User: An exposed phenylalanine sits on a helix of this GTD-binding domain-containing protein from Desulfonatronum. What surrounds it?

Target: MNHQEQENAESRSESEAIAALEVEIQEFAAQKQACAARVKELMFSEDTAAGIVHAKEIFMLQQDKLRLQVEMDCRRNKINRIRKFGLANELQNSPPQPDHP

Starting minibinder: STEFFERALERFEEIVRRIKEDAELDQQLAERSGGEAARAEAEKSRENADSILRAYREQFEELARSFPPEYREELREIIRRMDRIFARFQ

Folding the sequences together gives this model.
């Protein structure tokens, strides 16, 4: 085994870790878009004259959108750290990430 | 309704903690690595964390304006508590 083959394997492992984080980001983005679509539906269906208001549900969905943005941003930061300082360094020092919702 | 807003604050505090922990990881890497690029990235991460948290608070205020008037005082108290949480993690 020469040094080039080991370096290529490490680079491929970094690429695989980054690709997995990108998939998680896309999953969170899809969830965020679903929350945004639901908020629009609820706002459109409000009728204060008829007593139809969704303030608490809209609030919860808007809060979930922000949480999902934070989850995406944390994964982007992790990708940036892997690219700048390497995968081994990131695995050694990263705090636990929360599970998917 | 009090339980609803208390849960929202608990979620906000958890998010603040997570963002700050992530930014602090970049800071720790800068201190160990010692490079100018690592220190600049850590400062940018802190600025981004502050920006995200300010946006989160602004979103809360915008949503609070859409609530019925009977919630007004409770929402003002919730926002004051958010400010105290935000200040502790500055």
């Amino acid at each position: 085994m020469n040094h080039q083959e080991q370096e290529n394997a490490e680079s491929r492992s970094e690429s695989e870790a980054i690709a997995a984080l990108e998939v998680e980001i896309q999953e969170f983005a899809a969830q965020k878009q679903a929350c945004a679509a639901r908020v629009k539906e609820l706002m459109f269906s409000e009728d204060t004259a008829a007593g139809i208001v969704h303030a608490k549900e809209i609030f919860m969905l808007q809060q979930d959108k922000l949480r999902l943005q934070v989850e995406m941003d944390c994964r982007r930061n992790k990708i940036n750290r892997i690219r700048k300082f390497g995968l081994a360094n990131e695995l050694q020092n990263s705090p636990p990430q929360p599970d998917h919702p | 309704s009090t339980e609803f807003f208390e849960r929202a604050l608990e979620r906000f505090e958890e998010i603040v903690r997570r963002i700050k922990e992530d930014a602090e990881l970049d800071q720790q890497l800068a201190e160990r690595s010692g490079g100018e690029a690592a220190r600049a990235e850590a400062e940018k991460s802190r600025e981004n964390a502050d920006s995200i948290l300010r946006a989160y608070r602004e979103q809360f205020e915008e949503l609070a304006r859409s609530f019925p008037p009977e919630y007004r005082e409770e929402l003002r108290e919730i926002i004051r508590r958010m400010d105290r949480i935000f200040a502790r993690f500055q």

Reply: That residue, F59, begins a greasy stripe that continues through the target's L66 and V70, flanked by polar side chains and followed by R81 and F85. All structures and outcomes here are computed, not measured. Mutations are always in the binder, and each mutant is compared with the template, the best design so far.

User: What about F4K, Y56W and Y71E? F4 lies against the target's K56, F59 and M60, Y56 against L66, and Y71 grazes K56.

Reply: The mutant is computed to be unfavorable. W56 adds target Q63 and R67, and E71 pairs with target K56, but K4 only brushes M60. Losing the ring's packing may outweigh those gains.

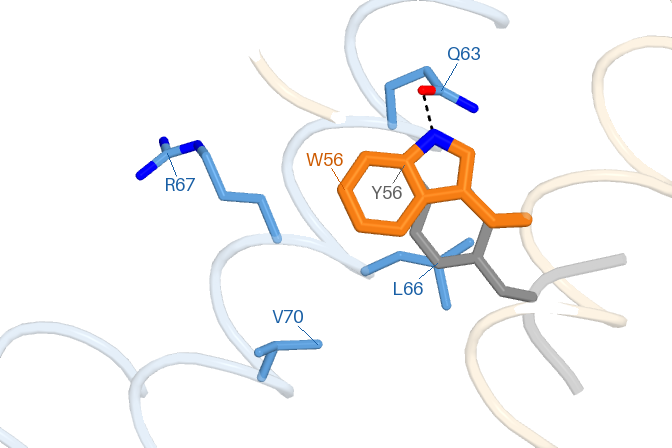
Y56W by target Q63, L66, R67 and V70, with old side chain gray, new orange and target blue. These views use one predicted model apiece and draw its polar contacts as dashes; the discussion ignores those that don't recur across predictions.

User: And S1D, L25E and E41I? S1 grazes target K56, L25 contacts R81 and N93 through P95, and E41 pairs with K84.

Reply: These are computed to be neutral, so the template stays. D1 and E25 form salt bridges with target K56 and R81, and I41 meets F85. Lost packing and E25's closeness to the target's acidic E90 may cancel the gains.

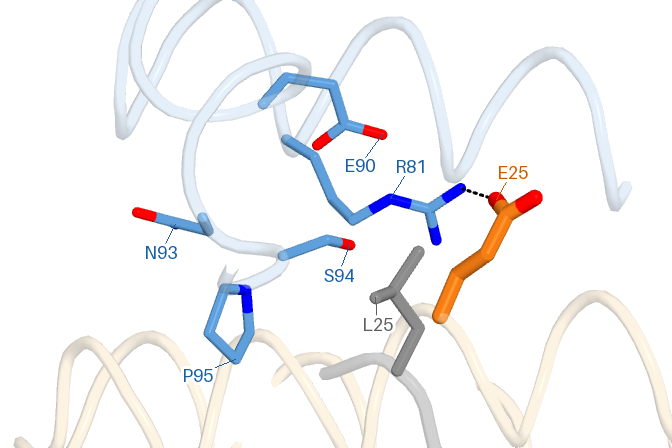
L25E near target R81, E90 and N93.

User: What if E41V replaces that partner of target K84, and F60W enlarges a ring resting on F59?

Reply: The pair is computed to be favorable and becomes the template. V41 just reaches target N80, while W60 stays on F59 and binder S45 gains a hydrogen bond to N77. The broader ring may cover F59 better, though neither mutation is tested alone.

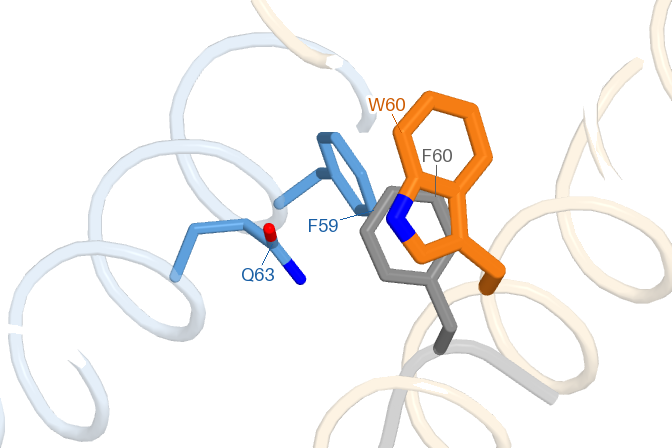
F60W beside target F59 and Q63.

User: Next are D26S, A55G and Y56F. D26 pairs with target R81, A55 now touches L66, and Y56 contacts Q63 and L66 and hydrogen-bonds to target backbone.

Reply: Also computed to be favorable, all three carry forward. S26 hydrogen-bonds to R81, G55 loses contact, and F56 keeps the packing without the hydroxyl. Binder F12 and I15 now reach L66, suggesting a snugger fit around that leucine.

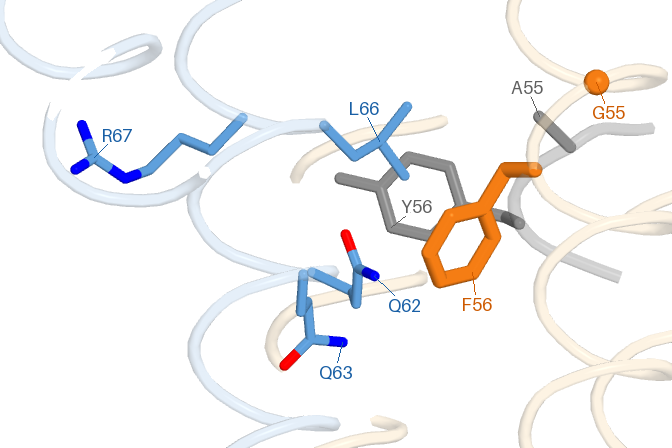
Y56F and A55G near target Q63, L66 and R67.

User: How do R11Y and R18M fare on the first helix? R11 skims target Q63, while R18 lies along V70 and C74 and pairs with E71.

Reply: They are computed to be unfavorable. Y11 hydrogen-bonds to target D64 and R67, but M18 keeps only the packing, and binder F12 leaves L66. The lost salt bridge could contribute.

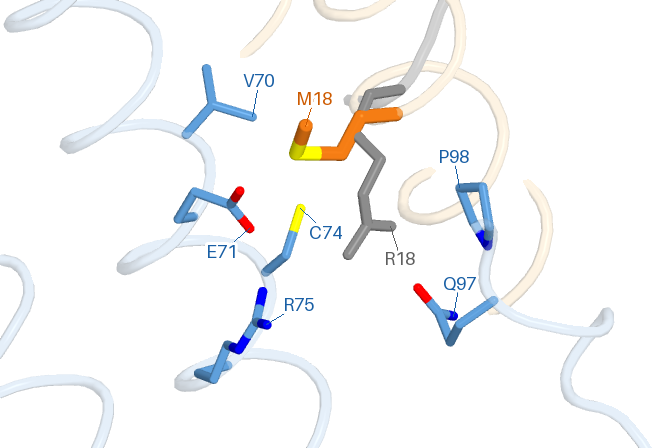
R18M beside target V70, E71 and C74.

User: Suppose R11Y comes instead with L63F, whose leucine touches target F59.

Reply: That is computed to be strongly unfavorable. Y11 bonds as before and F63 spreads onto target A55 and K56, yet binder A8 loses F59 and Q63, and F12 loses L66. Added bulk may push the first helix out of place.

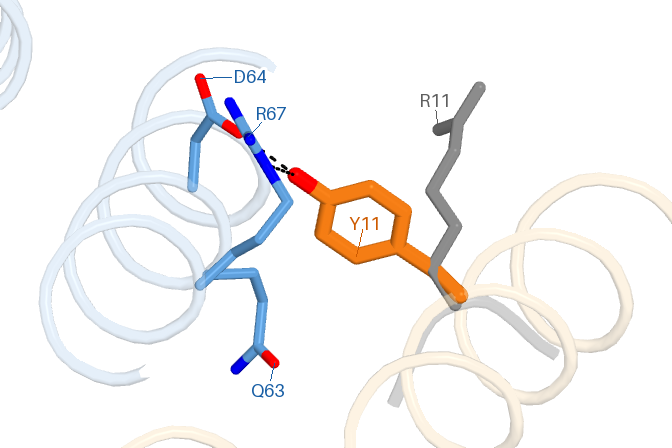
R11Y with target Q63, D64 and R67.

User: What about R11N, again by target Q63, with L29D, where leucine covers R81 and F85?

Reply: This too is computed to be strongly unfavorable. N11 makes little contact. D29 hydrogen-bonds to target N89 and N93 but leaves R81 and approaches E90, where repulsion is plausible. Binder F12 and I15 both lose L66.

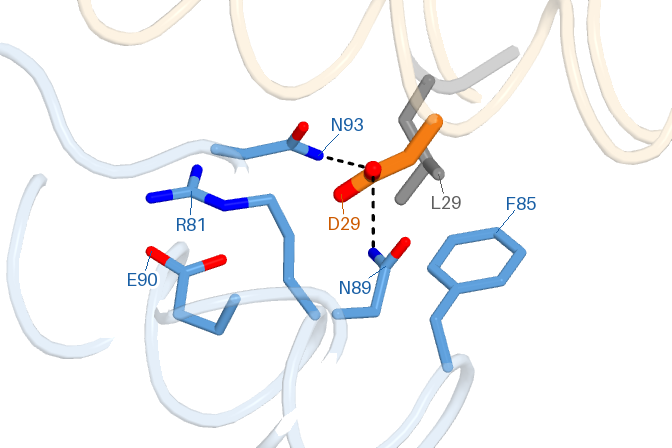
L29D among target R81, F85, N89, E90 and N93.

User: S1Y and A37Y enlarge residues that only skim target K56 and F85. What happens?

Reply: The result is computed to be unfavorable. Y1 rests on the target's I52 and K56, and Y37 hydrogen-bonds to K84. These added contacts don't explain the decline.

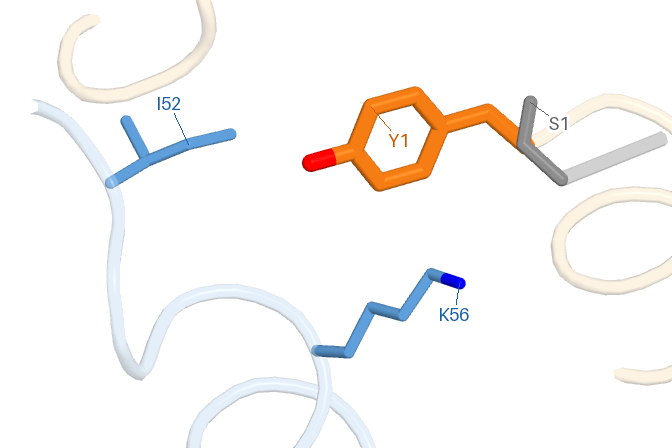
S1Y by target I52 and K56.

User: And L25K with P68M? L25 touches target R81 and P95, while loop residue P68 has no lasting contact.

Reply: Together they are computed to be strongly unfavorable. M68 reaches target K56, but K25 puts positive charge beside R81, and binder F12 and I15 lose L66. Repulsion or a loosened loop could be responsible.

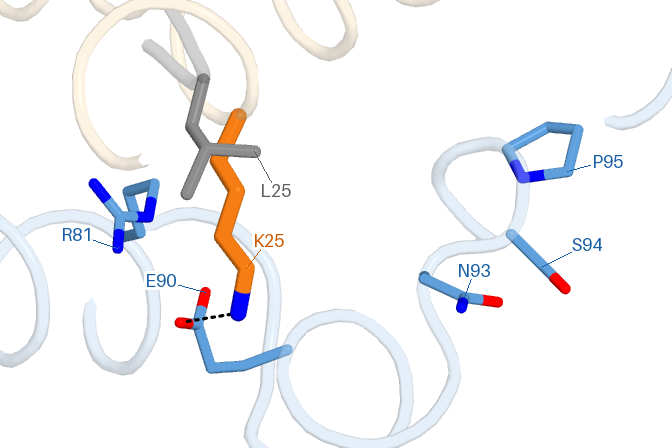
L25K near target R81, E90 and P95.

User: Consider F4K, R18Y and L25W, whose original residues contact target F59, E71 and R81, respectively.

Reply: The combination is computed to be unfavorable. K4 again only brushes target M60, Y18 trades the E71 salt bridge for a hydrogen bond, and W25 shifts from R81 toward P95 and P96. Any of these losses may matter.

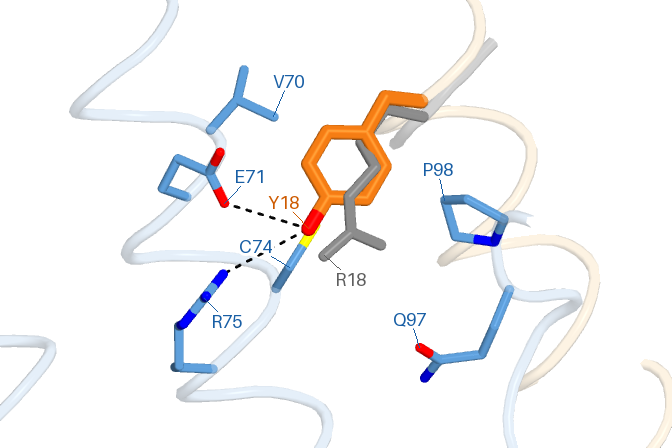
R18Y beside target V70, E71 and C74.

User: What of F4E, L29G and Y71E? The old side chains cover target F59, F85 and K56, respectively.

Reply: Their effect is computed to be unfavorable. E4 and G29 keep only glancing contacts, and binder E71 has no steady partner. Stripping nonpolar surface from both ends of the interface is the likely cost.

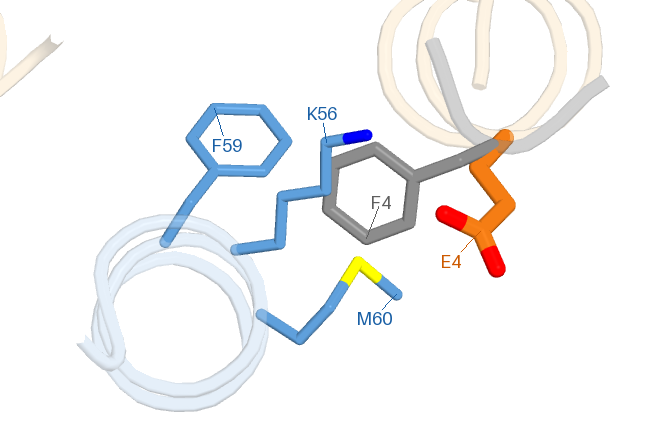
F4E near target K56, F59 and M60.

User: A8K and F12W come next. A8 touches target F59 and bonds to Q63 through its backbone, and F12 rests on L66.

Reply: This mutant is computed to be strongly unfavorable. K8 merely skims target Q63 and D64, W12 has no steady contact, and binder I15 and R18 lose packing. The larger residues probably unseat the helix.

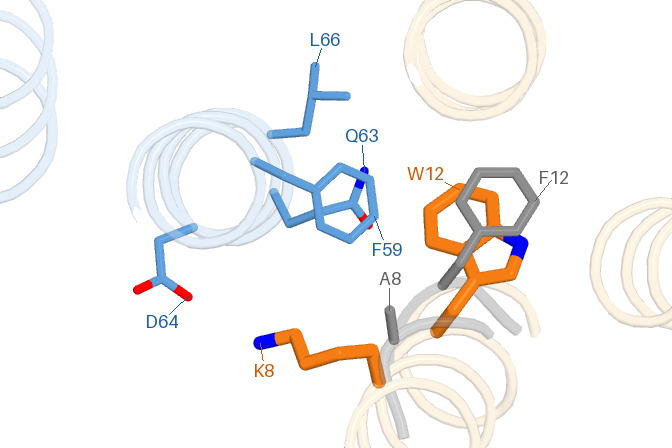
A8K and F12W by target F59, Q63, D64 and L66.

User: What if that alanine changes through A8I, alongside I52H, whose isoleucine contacts target Q69 and D73?

Reply: The change is computed to be neutral and isn't kept. I8 retains the bond to Q63 and meets target M60, while H52 hydrogen-bonds to D73. Position 8 apparently has room for a larger nonpolar residue.

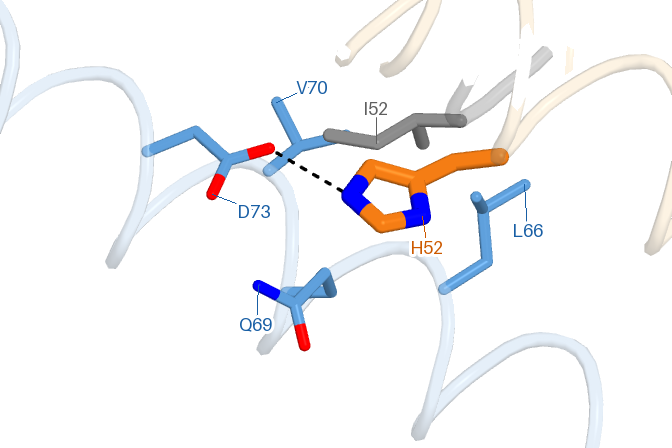
I52H near target Q69, V70 and D73.

User: And A8L with D22S? D22 touches target C74, hydrogen-bonds to N77 and pairs with R81.

Reply: Again the outcome is computed to be neutral, leaving the template unchanged. L8 keeps the bond to target Q63, and S22 keeps C74 and N77. The lost salt bridge seems dispensable, unless L8 compensates.

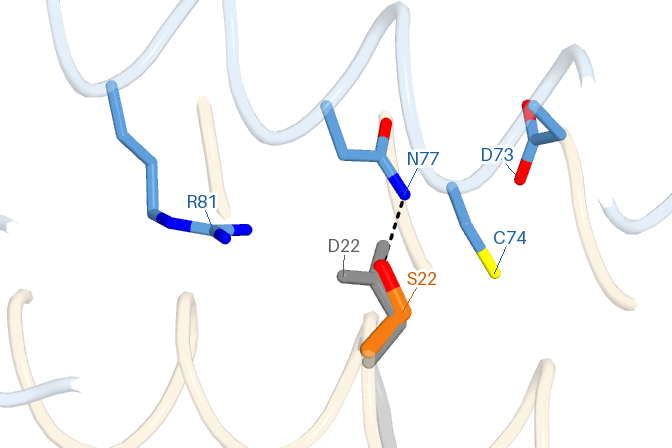
D22S with target C74, N77 and R81.

User: F4I and I15V both stay nonpolar. F4 covers target K56, F59 and M60, and I15 spans L66, R67 and V70.

Reply: They are computed to be strongly unfavorable. I4 misses F59, and V15 misses L66, as does binder F12. Shape and reach seem to matter beyond greasiness.

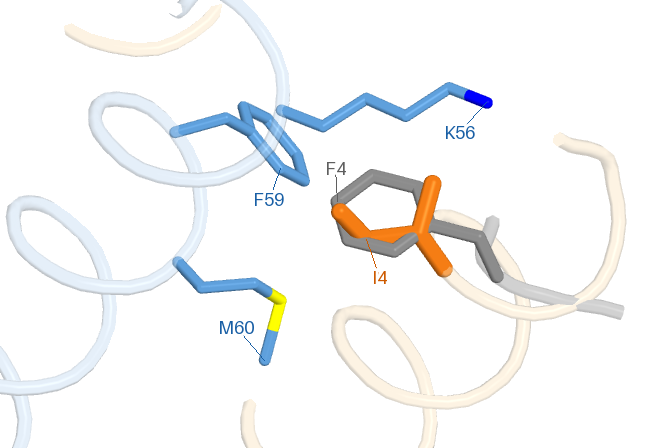
F4I beside target K56, F59 and M60.

User: How about Q59N and L63I on the second helix? Q59 hydrogen-bonds to target Q62, and L63 touches F59.

Reply: These are computed to be favorable and join the template. N59 loses steady contact, while I63 touches both F59 and Q62. The branched side chain may fit better there, though the credit can't be divided.

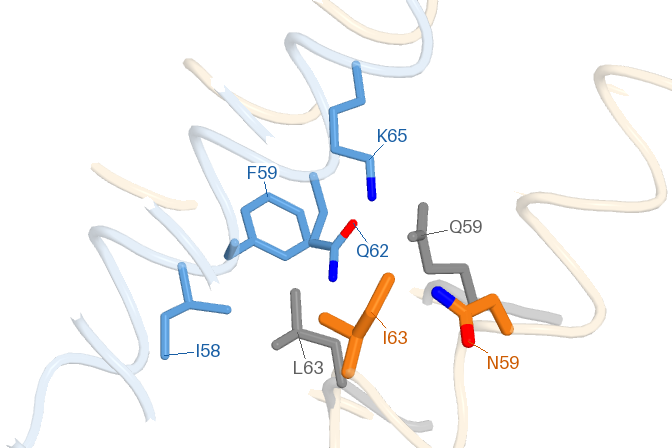
L63I and Q59N near target F59 and Q62.

User: And I15T with L25A? I15 spans target L66, R67 and V70, and L25 now contacts R81 and N93.

Reply: The pair is computed to be unfavorable. T15 retains only V70, A25 bonds to N93 through its backbone, and binder F12 loses L66. Shorter side chains probably leave the stripe less covered.

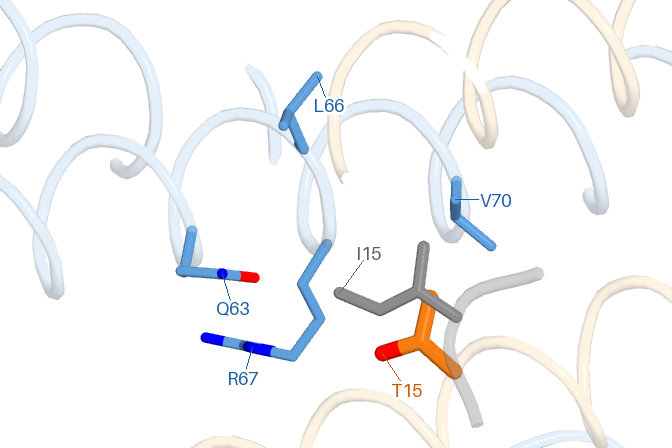
I15T by target L66, R67 and V70.

User: Which design comes out best?

Reply: The one carrying D26S, E41V, A55G, Y56F, Q59N, F60W and L63I. It is computed to be far more favorable than the start, with a confidently predicted interface.

Final minibinder: STEFFERALERFEEIVRRIKEDAELSQQLAERSGGEAARAVAEKSRENADSILRGFRENWEEIARSFPPEYREELREIIRRMDRIFARFQ

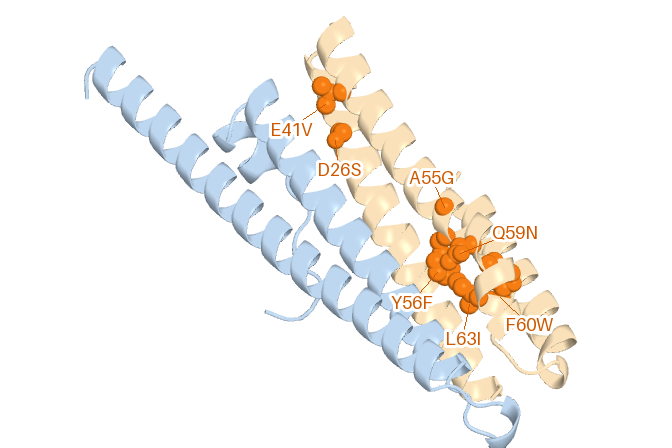
The final complex, target pale blue and binder pale orange, with changed side chains as orange spheres.

User: What does this target want from a binder?

Reply: The predictions favor close nonpolar packing along the stripe, though every mutant combines mutations, so individual roles are inferred. Target F59 is best surrounded by the binder's aromatic F4, W60 and F67 and branched I63. Target L66 suits binder F12, I15 and F56, and every strongly unfavorable mutant loses the F12 contact.

Farther along, the predictions favor binder R18 against target E71, leucines at 25 and 29 over R81 and F85, and small polar residues at 22 and 26 near N77 and R81. They argue against replacing binder F4, shortening I15, crowding positions 12 and 63, or placing like charges beside target R81 or E90.